# Fitting an antibody Fv to a Rhodanobacter DUF2188 protein

This site on a DUF2188 domain-containing protein from Rhodanobacter posed a mixed chemical problem. Hydrophobic side chains on its strands lay next to a helix bearing arginines, so a binder had to cover a greasy surface while accommodating positive charge. All structures and outcomes here were computed rather than measured, and real binding may differ.

Target sequence: MMVYTVKQNESGLWCIRTMSATLADGLQLGAAIRQARDAARAEHLESGLVTRVEMHGADVIVPLAHYQASQDTWTGATA

Starting Fv: VH: QITLKESGPTLVKPTQTLTLTCTFSGFSHDTRRILFSWIRQPPGKALEWLALILGNEQLDNNPSLKSRLTVTKDTSKNQVVLTMTNMDPVDTATYYCARMYSILYAGYWGQGTLVTVSS VL: DIQMTQSPSSLSTSVGDRVTITCRASQGVYEDLAWYQQKPGKAPKLLIYEASDLHSGVASRFSGSGSGTDFTFTISSLQPEDVATYFCQQVLYNPFTFGQGTKLEIK

Predicted structure:
Amino acid sequence: MMVYTVKQNESGLWCIRTMSATLADGLQLGAAIRQARDAARAEHLESGLVTRVEMHGADVIVPLAHYQASQDTWTGATA
Amino acid sequence: QITLKESGPTLVKPTQTLTLTCTFSGFSHDTRRILFSWIRQPPGKALEWLALILGNEQLDNNPSLKSRLTVTKDTSKNQVVLTMTNMDPVDTATYYCARMYSILYAGYWGQGTLVTVSS
Amino acid sequence: DIQMTQSPSSLSTSVGDRVTITCRASQGVYEDLAWYQQKPGKAPKLLIYEASDLHSGVASRFSGSGSGTDFTFTISSLQPEDVATYFCQQVLYNPFTFGQGTKLEIK
């Protein structure tokens, strides 16, 4: 399983990270969310791995997407 | 039934600090994962994004207003509070709080409160 | 800031007519676009998110399409309760700017 993390840095801009790498930085929030979801979906389609996208706050994690064989999208709707 | 209600003064003099409270209810779970925003609408004009908050953490506030805005959340009181310093007549608007859907979409809105800034 | 330009600014048409409103972004926003309905004296209501997805409880006569810079909002058959002002909003780049609105009336 591969997890893509969207997290704000001290400059107020957003980055996309995996356990092993920073994939992008210097992003606005909307762009970071879109790019992370695109990357997670592409990796799932290419490798067949389960992938997830999470937004990390200071002390909370918000799930954004989840790609797997039987369920390939989760938006983290908080309603 | 998610509900949000804005409260605070309806008349403010130029240079004063505005404090608005959004009281929310209808949540059965921990609201630390829920994003809220403040959005305003000057009379007859377009809506304007003000602020976004996750838990107690301010996110992407409107850059043009960022030095004047503070947003806090008190989960124990189910409240999100907007503070805006140095009010000016151009800040006259209806102020809305919103509960976000899919992070950046304002899915549920309070009724709004009109704040008039005048001498 | 990304400028959102709506067209037309106002529209008057008949019950049962098809209504089309357009929104143009000054730069590409992918599908990161919302449509809101605002009735007089009321708060906006989210109708469509991600350019084309209906928000919960929204009638199927409402639809949205487009990507990049050009977006369309459609009411397939206008109903009396649809009298409102309609706004687009991009949610890609802060500040998340709104269009000026399109006022819809019934003849």

Binder residues carry a VH or VL label and are numbered sequentially along each chain; unlabelled residues are the target's. Initially, VH covered Trp14, the stretch from Met55 to Leu64, and helix residues Leu29 and Ile33, while acidic VL residues faced Arg34 and Arg37. Each design was made from and compared with the working design, the best so far.

## The VH loops and the target's strands

VH L59Y was predicted to be neutral. Leucine at this CDR-H2 position lay against Trp14, and tyrosine also reached Gln8 and Met55, but the wider footprint brought no evident advantage.

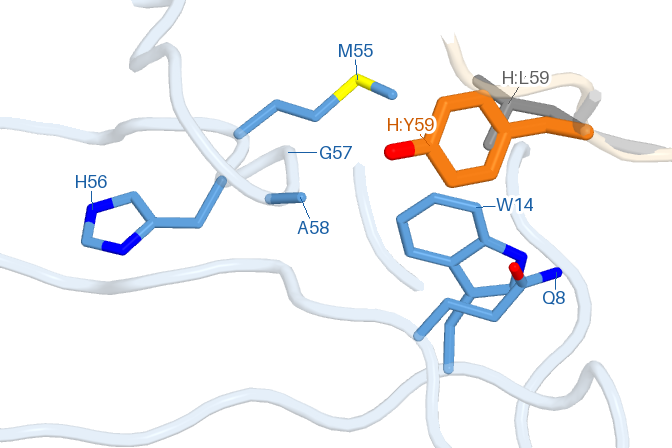
VH L59Y near Gln8, Trp14 and Met55, with the old side chain gray, the new one orange and target residues blue. The close-ups each come from a single predicted structure, whose polar contacts are dashed; only those that persist from model to model count as bonds in the text.

VH I34V left the modelled interaction about the same. Neither side chain at this CDR-H1 position kept contact with the target, which probably made the lost carbon unimportant.

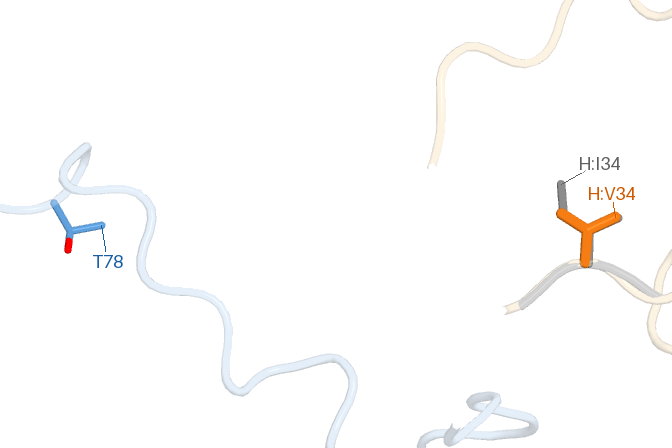
VH I34V with target Thr78.

VH L54Y underperformed by a large margin in silico. The CDR-H2 leucine had rested against Val60 and Val62. Tyrosine added Met55 and Gly57, and VH Leu59 gained a backbone hydrogen bond to Gln8, but VH Asp60 lost its hydrogen bond to Trp14 and its contact with Leu29. The bulky ring may have displaced the loop.

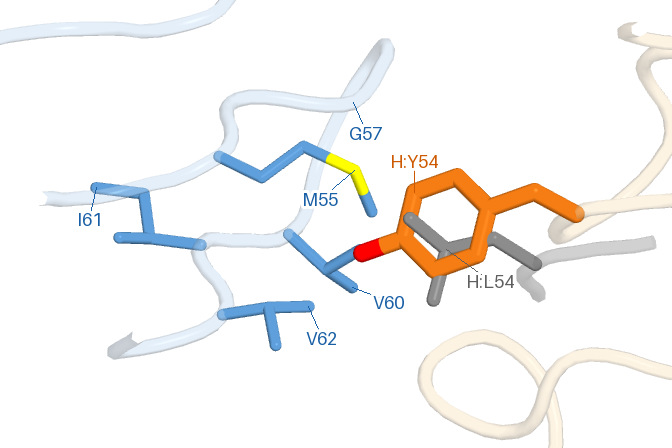
VH L54Y among Met55, Gly57, Val60 and Val62.

## The CDR3 loops and the VL framework

With VL L92M, no change in affinity was expected. Both side chains touched Ala31, but this CDR-L3 position lost its backbone hydrogen bond to that residue. New hydrogen bonds from VH Asp60 to Gln8 and VL Asn94 to Gln28 may have compensated. The starting Fv remained the working design.

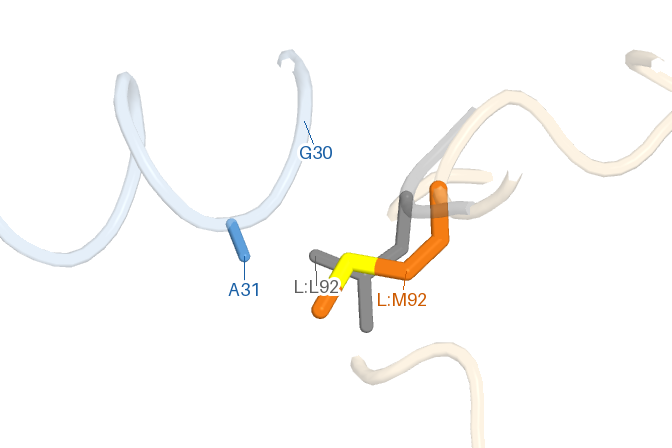
VL L92M beside Gly30 and Ala31.

VH Y108W/VL Y49P was predicted to be beneficial and became the working design. Neither tyrosine had made steady target contact. The CDR-H3 tryptophan only grazed Thr78, and the framework proline had no lasting partner. Elsewhere, VH Ser102 met Trp74 and VL Asn94 gained a backbone hydrogen bond to Gln28. The effect was plausibly indirect, and neither replacement could be credited alone.

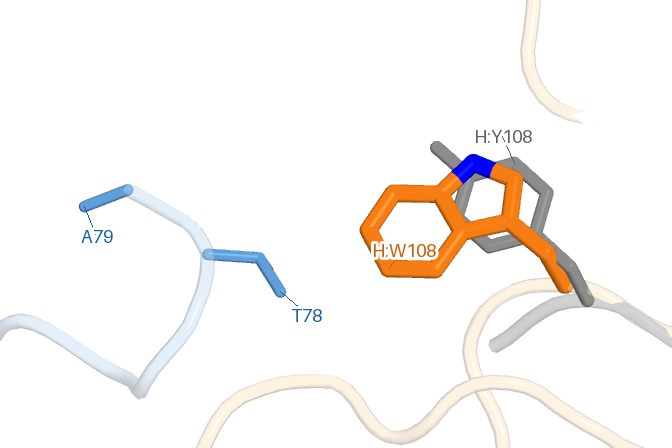
VH Y108W near Thr78 and Ala79.

## VL at the helix arginines

VL E31D performed on a par with the working design in silico. The shorter CDR-L1 acid still formed a salt bridge with Arg34, so either length apparently sufficed.

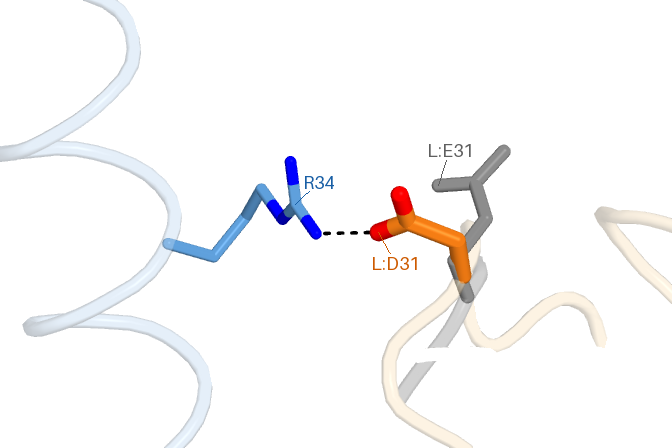
VL E31D beside Arg34.

For VL E50L, the prediction was neutral. The CDR-L2 glutamate's salt bridge with Arg37 gave way to glancing contacts with Arg34 and Arg37. A salt bridge can contribute little once the cost of stripping water from its charges is paid, which may have applied here.

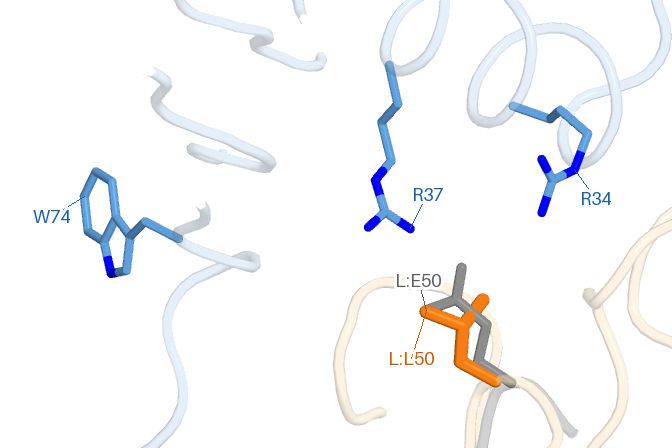
VL E50L with Arg34, Arg37 and Trp74.

VL Y30F was expected to leave affinity unchanged. Both rings leaned against Arg34 from CDR-L1, suggesting that the tyrosine hydroxyl added little.

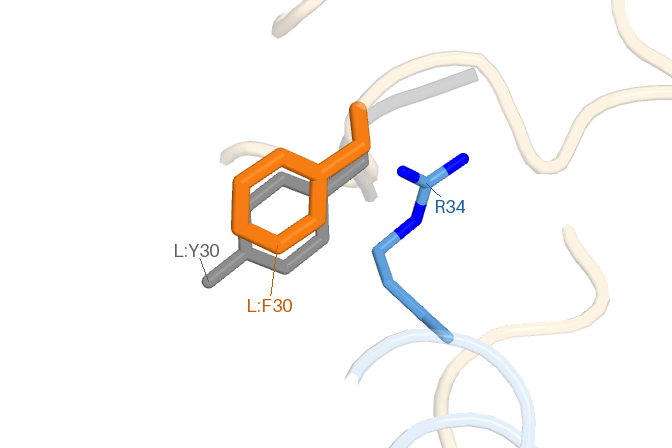
VL Y30F beside Arg34.

## Polar side chains in CDR-H1 and CDR-H2

The modelled interaction got weaker with VH R33I/D60F. VH Arg33 had lain over Val60 and hydrogen-bonded to the Ile61 backbone, whereas isoleucine only skimmed Val60 through Pro63. Phenylalanine kept VH Asp60's contact with Leu29 but could not hydrogen-bond to Trp14. VL Asn94 also lost its bond to Gln28, although VH Leu104 gained contact with Gly30. The lost hydrogen bonds were a likely cost, but the design did not separate the replacements.

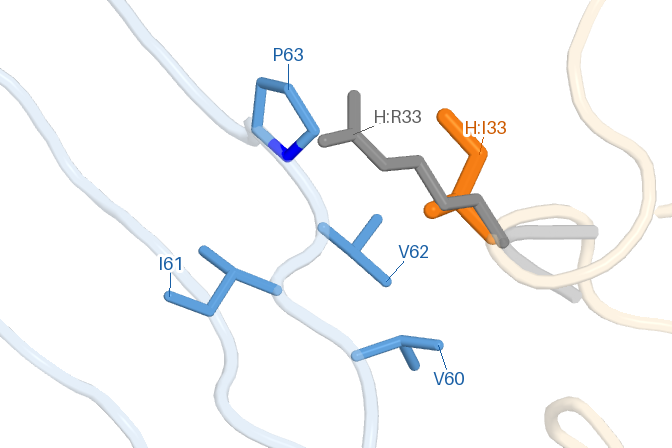
VH R33I alongside Val60, Ile61, Val62 and Pro63.

## CDR-L1 and CDR-H3 along the helix

VL D32N was predicted to be deleterious. Aspartate had formed a salt bridge with Arg34, while the similarly sized, uncharged amide made only faint contact with Gly30 and Arg34. VH Ser102 also lost Trp74. A new backbone hydrogen bond between VL Leu92 and Gly30 apparently did not make up the difference.

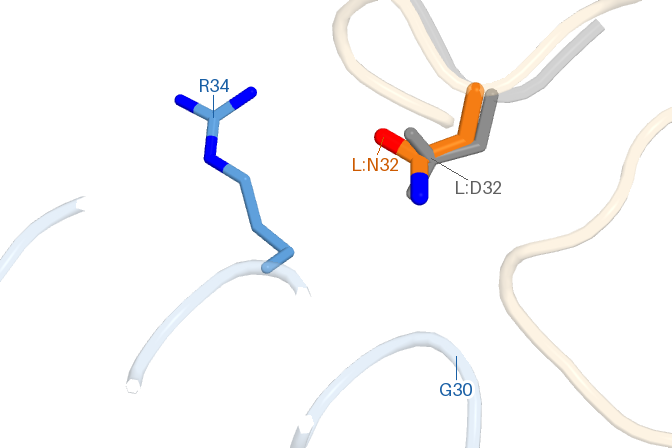
VL D32N near Gly30 and Arg34.

VL Y30S outperformed the working design in silico and was carried forward. Serine kept the contact with Arg34 and added a hydrogen bond to it, though VL Glu31 lost its salt bridge to that arginine and VL Tyr93 lost contact with Gln28. Since tyrosine and phenylalanine had been equivalent, a hydroxyl held close to the backbone may have suited Arg34 better than either ring.

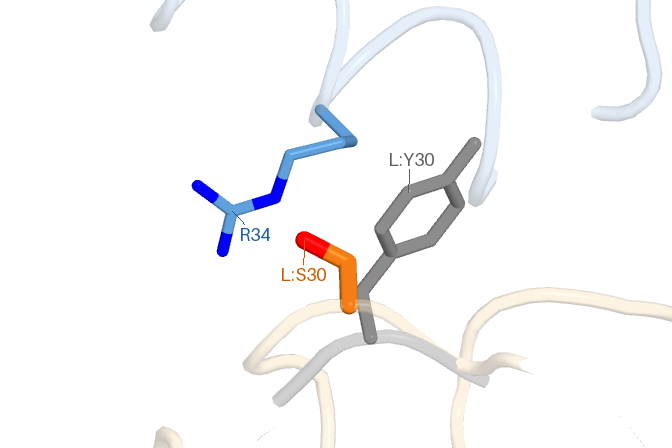
VL Y30S beside Arg34.

VH I103P was expected to enhance affinity and joined the working design. The CDR-H3 isoleucine had touched Ile33, Met55, Val62 and Leu64; proline retained only Ile33 and Leu64. VH Ser102 gained a backbone hydrogen bond to Arg37, while VL Glu50 lost its salt bridge there. VH Asp60 traded its Leu29 contact for a hydrogen bond to Gln8, and VL Ser30 no longer pressed against Arg34. Proline restricts backbone rotation, so a favorable loop shape may have outweighed the lost packing.

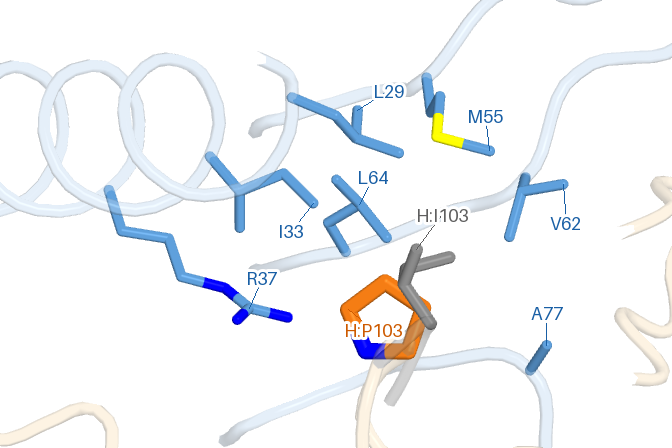
VH I103P with Ile33, Arg37, Met55, Val62 and Leu64.

## The CDR1 loops of both chains

VH L35I made no appreciable difference in silico. Leucine had contacted Met55 and Val62, and isoleucine kept only Met55. New contacts from VH Ile34 to Ala79 and VH Tyr101 to Gly76 perhaps offset the loss.

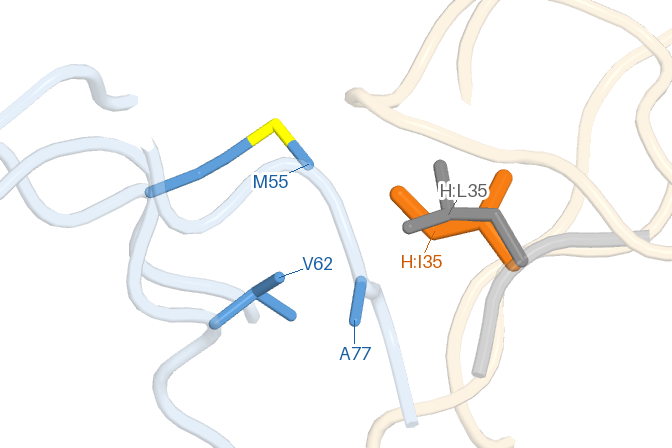
VH L35I near Met55, Val62 and Ala77.

The modelled interaction held steady with VH R33K. Lysine lacked arginine's hydrogen bond to the Ile61 backbone and merely brushed Val60 through Val62, while VH Asp60 switched from Gln8 back to Leu29. The arginine's bond therefore seemed dispensable.

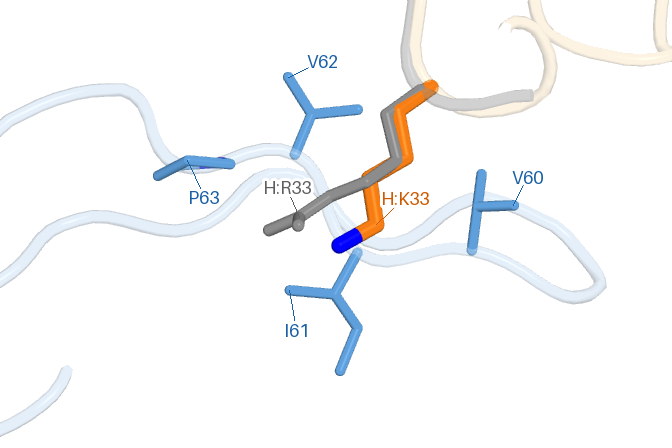
VH R33K alongside Val60, Ile61 and Val62.

VL D32S was predicted to be neutral. A hydrogen bond to Arg34 replaced the salt bridge, and VL Ser30 settled against that arginine again. VH Leu35 lost Met55, and VH Asp60 exchanged Gln8 for Leu29. Serine may have preserved a polar link that asparagine could not, although the two were tried in different working designs.

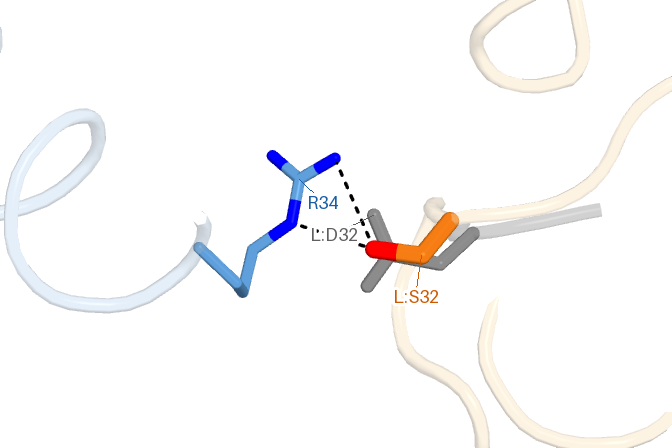
VL D32S beside Arg34.

No shift in affinity was expected from VH I34L. Like isoleucine and valine before it, leucine found no consistent partner on the target.

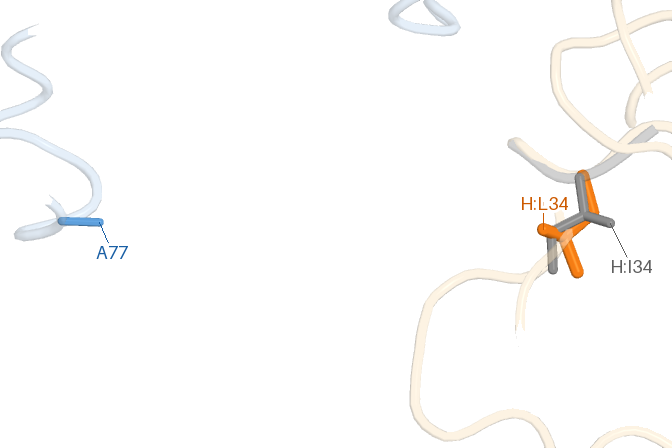
VH I34L with target Ala77.

VH R33G roughly matched the working design in silico. Removing the side chain gave up the Ile61 hydrogen bond and left only marginal contact with Val60, Val62 and Ala79. Together with lysine, this cast suspicion on VH D60F in the earlier pair, but the background had changed and a penalty specific to isoleucine remained possible.

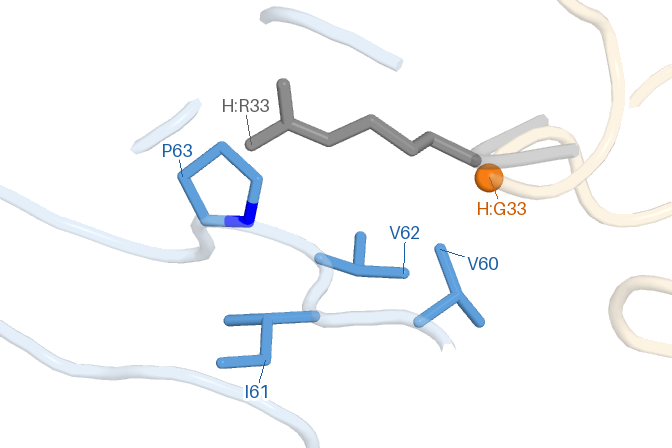
VH R33G alongside Val60, Ile61, Val62 and Pro63.

## The whole interface

The best design overall carried VH I103P/Y108W and VL Y30S/Y49P. It far outperformed the starting Fv in silico, and its interface was predicted with confidence.

Final Fv: VH: QITLKESGPTLVKPTQTLTLTCTFSGFSHDTRRILFSWIRQPPGKALEWLALILGNEQLDNNPSLKSRLTVTKDTSKNQVVLTMTNMDPVDTATYYCARMYSPLYAGWWGQGTLVTVSS VL: DIQMTQSPSSLSTSVGDRVTITCRASQGVSEDLAWYQQKPGKAPKLLIPEASDLHSGVASRFSGSGSGTDFTFTISSLQPEDVATYFCQQVLYNPFTFGQGTKLEIK

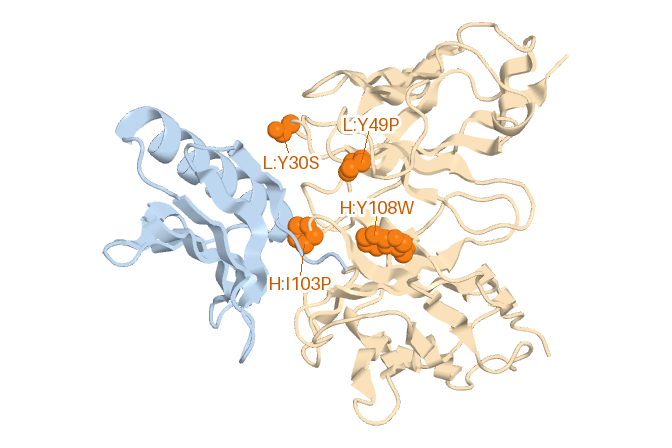
The final complex, with the target pale blue, the binder pale orange and side chains differing from the start as orange spheres.

On the hydrophobic surface, the predictions favored compact nonpolar side chains: VH Leu54 against Val60 and Val62, leucine or isoleucine at VH 35 against Met55, and VH Pro103 and Leu104 around Ile33. VH 59 accepted leucine or tyrosine beside Trp14, while VH Asp60 supplied hydrogen bonds to Gln8 and Trp14. VH Trp108 and VL Pro49 were supported only as a pair.

At the helix, they favored small polar residues near Arg34, with serine at VL 30 and aspartate or serine at VL 32, and accepted leucine or methionine at VL 92 against Ala31. VL Glu50 ended up paired with Arg34, though its charge had earlier been dispensable. VH 33, VH 34 and VL 31 tolerated the single replacements tried. The changes to avoid, on these predictions, were tyrosine at VH 54 above all, asparagine at VL 32, and hydrophobic replacement of VH Arg33 and Asp60 together.